An isoleucine on a target helix, with three glutamates nearby, is the landmark of this binding site. The target is a Bacteroidota protein annotated as "Bacteriocin-protection, YdeI or OmpD-Associated", possibly one domain of it.

Target sequence: MEGYFKDKQIVRQLEKSKGGYFFLIINSETVEQLTRKKQTRLICRLDGKISFQCGLNHYGDGNFFIIISSKNMKAINKNDGDLIYFEISEDPNPLGAEIPETVQILLEQDAVLKEKFDLLTDGKKRSILFQVNKIKDIDKQVIKTIGLINNPNMGRPKKL

The starting minibinder, 91 residues long: GEAAARAFVNGVDEDAPFDDALQRRFQRVIYGLARLAQESPAARRAAQELLRRAWASLTRMKRKTGSEKAKRQIYEVAKLILFVFTRILRQ

A model of the two together, with the target as the first chain:
Amino acid sequence: MEGYFKDKQIVRQLEKSKGGYFFLIINSETVEQLTRKKQTRLICRLDGKISFQCGLNHYGDGNFFIIISSKNMKAINKNDGDLIYFEISEDPNPLGAEIPETVQILLEQDAVLKEKFDLLTDGKKRSILFQVNKIKDIDKQVIKTIGLINNPNMGRPKKL
Amino acid sequence: GEAAARAFVNGVDEDAPFDDALQRRFQRVIYGLARLAQESPAARRAAQELLRRAWASLTRMKRKTGSEKAKRQIYEVAKLILFVFTRILRQ
């Protein structure tokens, strides 16, 4: 119940110059009720069908928005201008999806690498884990993990 | 050597129970791949490929088993694979 909200909204798509993302507005009053307010990581469920992890972004009018991926929009068969029912709750695992087993083992076996990783912001940690999770080959996962932890500003996510 | 390691990795029965004997066979093969990787650039590439295949097999076996003991044993082998793999990358 705490940190849980549900609503419905006509989904819109950002201009292509701003990334072209689908988004839902989360009003400032709702955000103020969250444990970490605008920094709170969330789980969003769409139409009772799919869930995904997300964060809050400033919309520019004092409100916030969450981004819905094209994959998730396709999964619920929705597009720009459609009505979407959504639920948001606070994410108990704010680092995102599962930490890859390669990353777990690398950090377990290399104290210096672990220390560097632990000093990173949650945002940088999430970015690293997201990028590594896309890689199929474990050798490339290892190289990428070490490289990103040692040079965390390389490949920094685009700001919205 | 390489031929014996390749025969084992390619022939592992992924539906067989993961037991102490299988764990020891994997570990022995992985140590052998670590030594193989020191022989030449070609041997290193072969060792890396066989480590990848072993990892993939272990991942599939871990997903299939309902045994918590087997899952822990597989994780121990996975740790050894990555330990060897990172040493190869540092060469």

That isoleucine, the target's Ile105, meets the binder's Trp55, Tyr75, Lys79 and Leu82, while a second target patch runs from Asp137 to Ile143. All structures and binding effects here are computed, not measured. Each step makes one mutation in the binder and compares it with the baseline, the best design so far.

## Step 1: Ser57

Ser57, on binder helix 3, has no steady target contact. Is serine 57 to arginine likely to strengthen binding?

Prediction: No, it is probably neutral. Arginine finds no lasting partner either, which may explain why the added charge earns nothing.

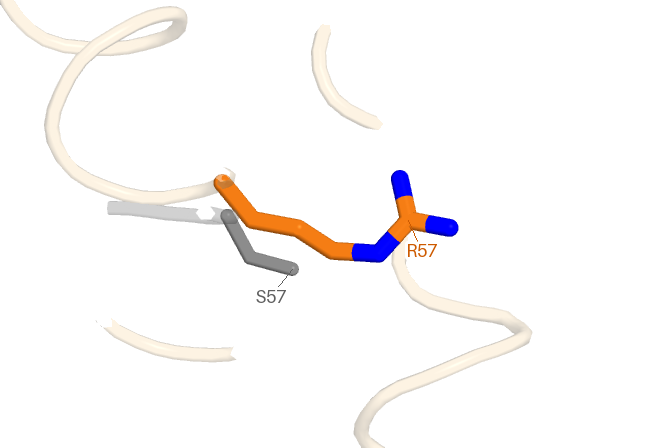
Serine 57 to arginine, old side chain gray and new orange; target residues, elsewhere blue, are too distant to appear. Only one of the repeated predictions is pictured each time, with dashes for its possible hydrogen bonds; the text counts only contacts that most of the models share.

## Step 2: Arg52

Arg52, also on helix 3, forms a salt bridge with the target's Asp139. Which way should arginine 52 to histidine shift affinity?

Prediction: Downward; affinity likely drops. The variant cannot be placed reliably. A short, mostly uncharged ring may lose the bridge without supplying a replacement bond.

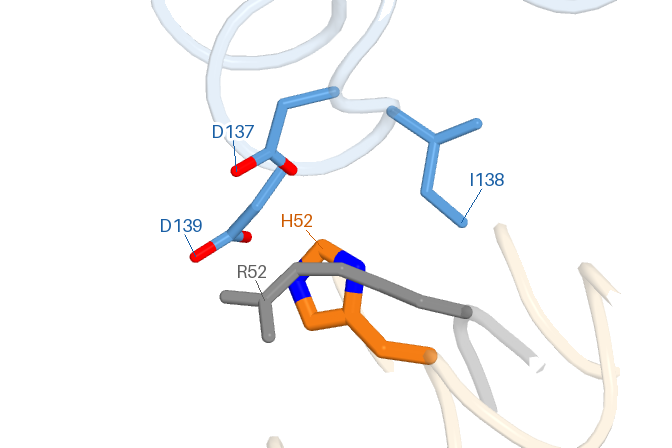
Arginine 52 to histidine, beside target Asp137, Ile138 and Asp139.

## Step 3: Arg52

The baseline keeps its bridge to target Asp139. In which direction does arginine 52 to tyrosine push binding?

Prediction: Downward, again with an uncertain pose. As with histidine, a rigid ring may struggle to aim its polar group at the target.

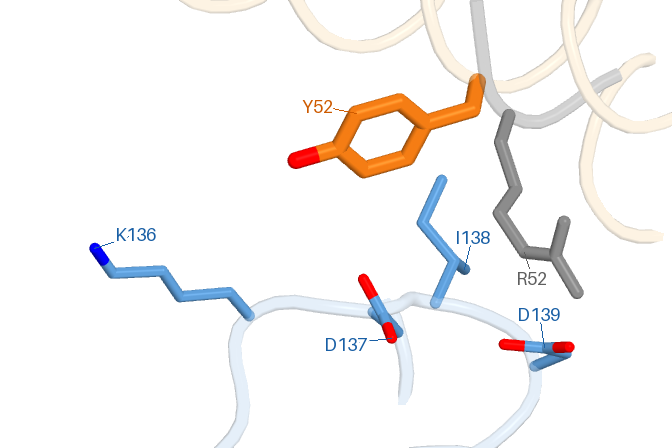
Arginine 52 to tyrosine, with target Lys136 through Asp139.

## Step 4: Phe85

Phe85, on binder helix 4, rests against the target's Ile138 and Asp139. Is the phenylalanine 85 to leucine variant expected to bind more strongly than the baseline?

Prediction: Yes, more strongly. Leucine touches the same two residues, so the contacts alone do not explain the gain; perhaps the smaller hydrophobic side chain fits more comfortably. Leu85 is carried forward.

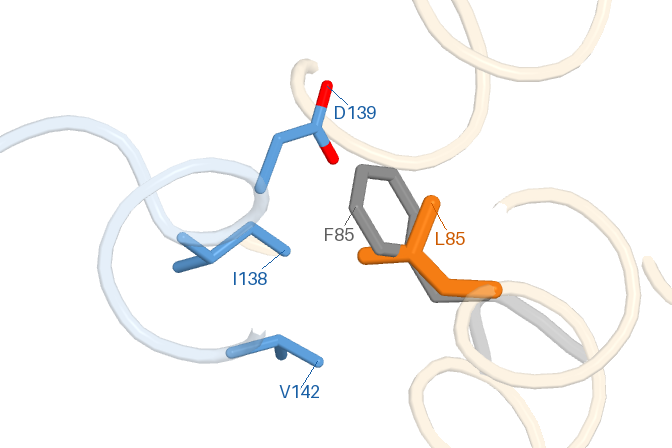
Phenylalanine 85 to leucine, near target Ile138, Asp139 and Val142.

## Step 5: Phe83

Phe83, on helix 4, only grazes the target's Gln109. If you tried phenylalanine 83 to arginine, what would you anticipate for binding?

Prediction: Essentially no change. Arginine brushes Gln109 just as lightly, suggesting a position too peripheral for this swap to matter. Phe83 stays.

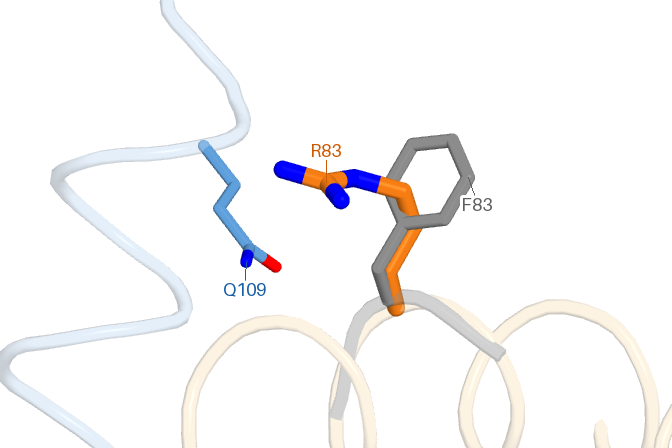
Phenylalanine 83 to arginine, next to target Gln109.

## Step 6: Arg52

In this baseline, Arg52 both leans on target Asp139 and pairs with its charge. Is arginine 52 to glutamine a predicted gain-of-affinity mutation?

Prediction: No, affinity is about unchanged. Glutamine lies against the target's Ile138 and hydrogen-bonds to its backbone, plausibly offsetting the lost salt bridge. The baseline keeps arginine.

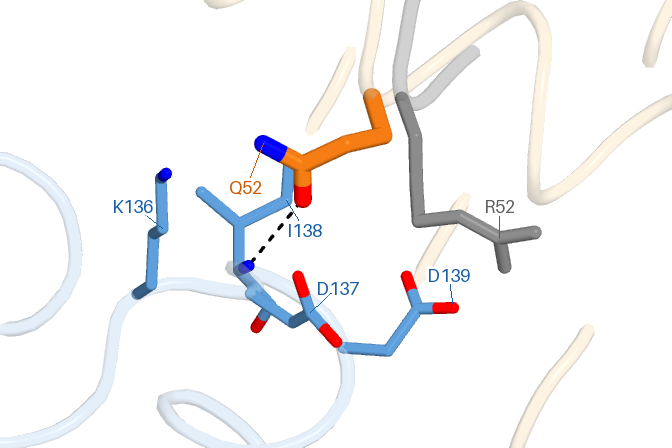
Arginine 52 to glutamine, alongside target Lys136 through Asp139.

## Step 7: Glu39

Glu39, on binder helix 2, lacks any persistent target contact. Is glutamate 39 to glutamine likely to strengthen binding?

Prediction: No, probably neutral. Glutamine also stays clear of the target, so the charge removed is presumably too remote to count. Glu39 remains.

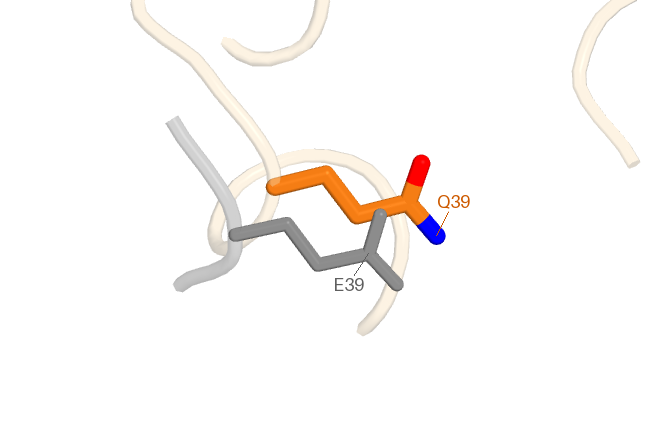
Glutamate 39 to glutamine, with no target residue near enough to draw.

## Step 8: Leu82

Leu82, on helix 4, nestles against the target's Thr102 and Ile105. Which way would you predict leucine 82 to phenylalanine shifts affinity?

Prediction: Downward; affinity likely drops sharply. No dependable pose emerges. Phenylalanine is also hydrophobic, so its broad, flat shape is the probable difficulty.

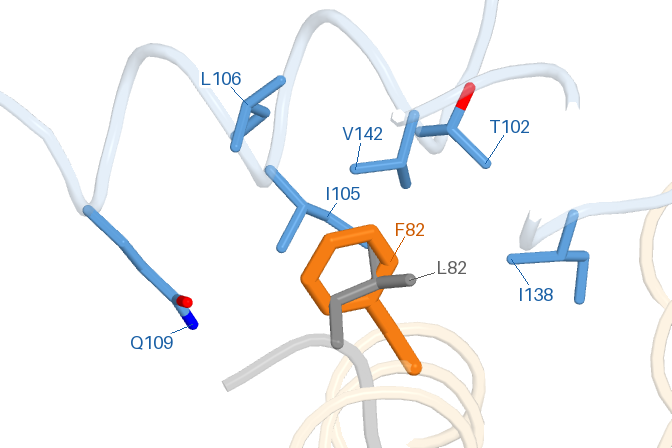
Leucine 82 to phenylalanine, among target Thr102, Ile105, Leu106 and Val142.

## Step 9: Leu82

With Leu82 still against target Thr102 and Ile105, in which direction does leucine 82 to lysine push binding?

Prediction: Steeply downward. The new contacts are uncertain, but burying a charge on a largely nonpolar surface would cost lysine its favorable interactions with water.

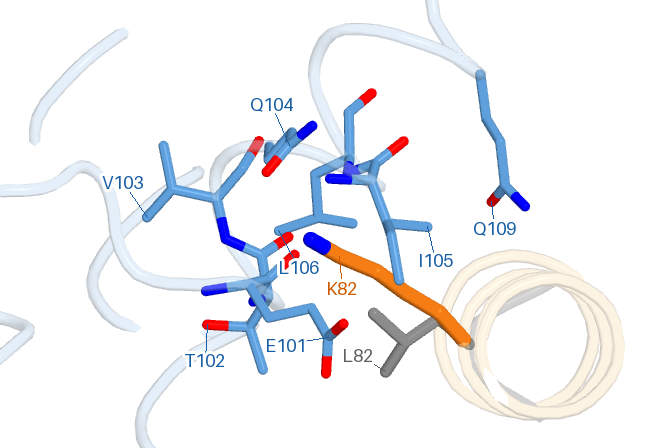
Leucine 82 to lysine, laid onto the baseline pose near target Thr102, Ile105 and Leu106.

## Step 10: Leu82

Leucine 82 to tryptophan changes the same contact with target Thr102 and Ile105. Is this variant a stronger binder than the baseline?

Prediction: No, it is expected to be far weaker. Its placement is unresolved; the double ring probably needs more room than the site offers.

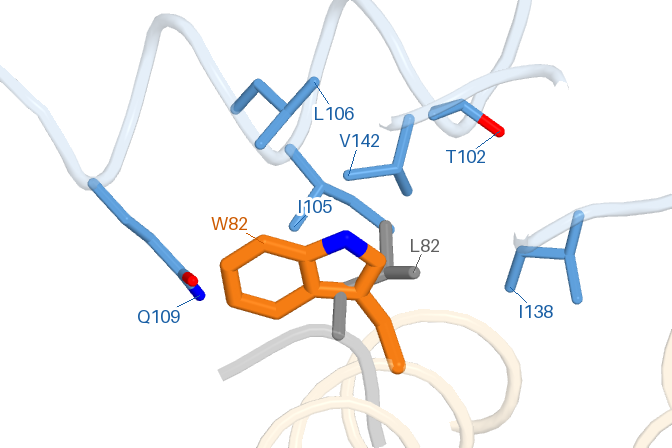
Leucine 82 to tryptophan, with target Thr102, Ile105, Ile138 and Val142.

## Step 11: Leu82

If you tried leucine 82 to tyrosine, again replacing the side chain that meets target Thr102 and Ile105, what would you anticipate?

Prediction: A large decline in binding, with no trustworthy pose. Tyrosine likely shares phenylalanine's awkward shape, and adds a hydroxyl that needs a partner.

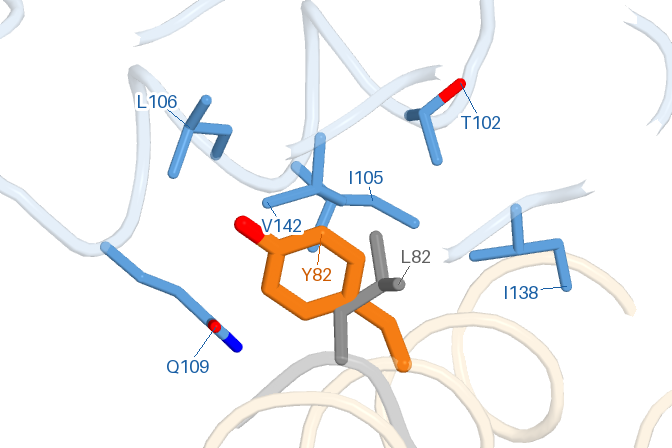
Leucine 82 to tyrosine, facing target Thr102, Ile105, Leu106 and Gln109.

## Step 12: Leu89

Leu89, near the end of helix 4, covers the target's Val142 and Ile143. Is leucine 89 to glycine a gain-of-affinity mutation?

Prediction: No, it greatly reduces computed affinity. The bound arrangement is unclear, but glycine has no side chain to cover this hydrophobic pair and may also loosen the helix. Leu89 stays.

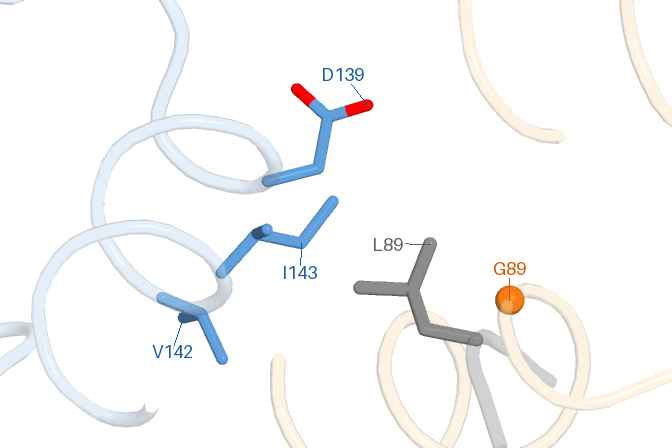
Leucine 89 to glycine, opposite target Asp139, Val142 and Ile143.

## Step 13: Gln48

Gln48, on helix 3, makes only glancing contact with target Asp139. Is glutamine 48 to isoleucine likely to strengthen binding?

Prediction: Yes, likely. Isoleucine settles against Asp139, and the binder's Arg52 gains contact with target Asp137. Even charged residues offer carbon atoms for packing, so a closer fit may explain the improvement. Ile48 joins Leu85 in the baseline.

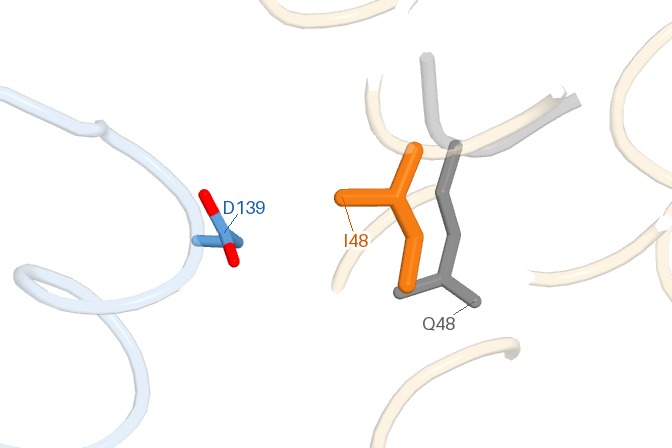
Glutamine 48 to isoleucine, beside target Asp139.

## Step 14: Lys62

Lys62, on helix 3, makes a salt bridge with the target's Glu101. Which way should lysine 62 to aspartate shift affinity?

Prediction: Downward; affinity likely falls. Aspartate holds no steady target contact. The lost bridge is the probable cause, perhaps compounded by repulsion between like charges. Lys62 is retained.

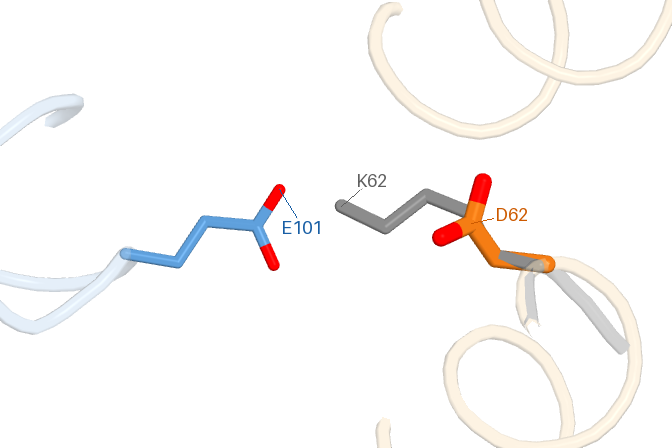
Lysine 62 to aspartate, with target Glu101.

## Step 15: Arg52

Arg52 now rests on target Asp137 while bridging to Asp139. In which direction does arginine 52 to asparagine push binding?

Prediction: Upward. Asparagine keeps the Asp137 contact and hydrogen-bonds to both Asp139 and the target's Ile138 backbone. Its compact amide seems to suit the spot where the target's loop becomes a helix, even though binder Arg90 loses its salt bridge to target Asp110. Glutamine's tie comes from a baseline without Ile48, so the two amides are not directly compared. Asn52 is carried forward.

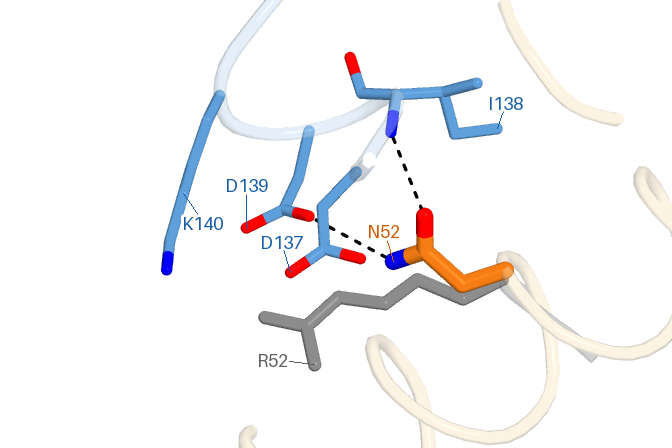
Arginine 52 to asparagine, near target Asp137 through Lys140.

## Step 16: Trp55

Trp55, on helix 3, spans the target's Glu101, Thr102, Ile105 and Ile138. Is the tryptophan 55 to glutamine variant a stronger binder than the baseline?

Prediction: No, it is modelled as weaker. Glutamine hydrogen-bonds to Glu101 and still touches Ile138, but gives up Thr102 and Ile105. Elsewhere, binder Asn52 bonds to the target's Asp139 backbone, Leu82 reaches target Leu106, and Arg90 regains its bridge to target Asp110. These additions apparently cannot replace the broad ring, and Trp55 stays.

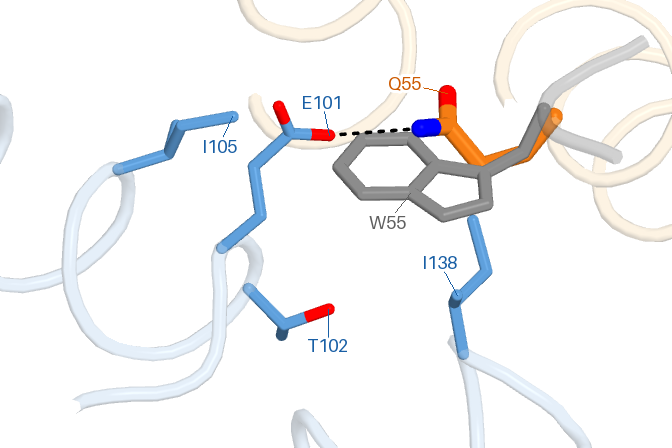
Tryptophan 55 to glutamine, among target Glu101, Thr102, Ile105 and Ile138.

## Step 17: Leu82

With Ile48 and Asn52 in the binder, Leu82 still meets target Thr102 and Ile105. If you tried leucine 82 to tryptophan now, what would you anticipate?

Prediction: A large decline in binding, once more without a reliable pose. The mutations on helix 3 apparently create no extra room here, so leucine remains.

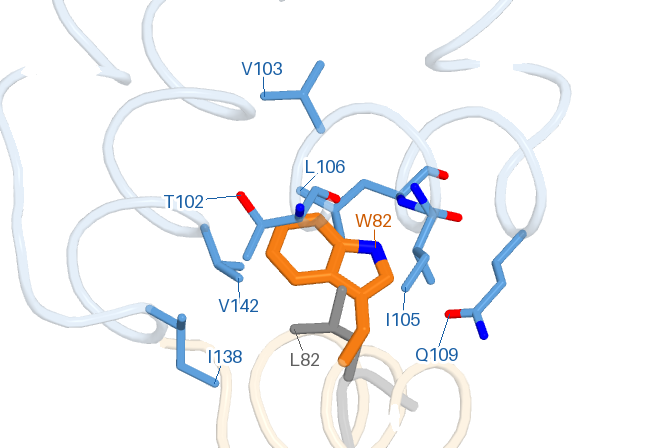
Leucine 82 to tryptophan, laid onto the baseline pose beside target Thr102, Ile105 and Leu106.

## What the target wants

The best design combines phenylalanine 85 to leucine, glutamine 48 to isoleucine and arginine 52 to asparagine. It is predicted to bind far better than the start, with a confidently modelled interface.

Its sequence: GEAAARAFVNGVDEDAPFDDALQRRFQRVIYGLARLAQESPAARRAAIELLNRAWASLTRMKRKTGSEKAKRQIYEVAKLILFVLTRILRQ

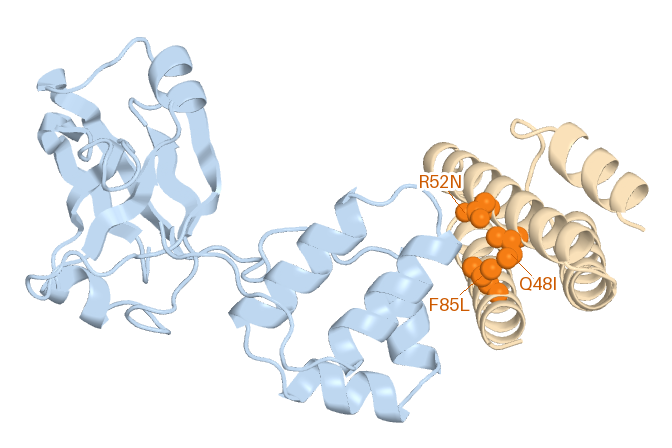
The final complex, target pale blue and binder pale orange, with side chains that differ from the start as orange spheres.

The predictions favor a hydrophobic center around the target's Ile105, with a broad tryptophan at binder position 55 and leucine at 82. Binder Tyr75 and Lys79 also flank Ile105, the former hydrogen-bonding to target Gln104 and Glu108, the latter making a backbone hydrogen bond with Gln109, though neither is tested by mutation. Nearby, a positive side chain at 62 complements target Glu101.

At the second patch, they favor leucine at 85 against target Ile138, leucine at 89 over Val142 and Ile143, isoleucine at 48 against Asp139, and a small hydrogen-bonding amide at 52. The mutations tried at binder positions 39, 57 and 83 make little computed difference. The predictions argue against rings at 52, glutamine at 55 and negative charge at 62, and most strongly against aromatic rings or lysine at 82 and glycine at 89.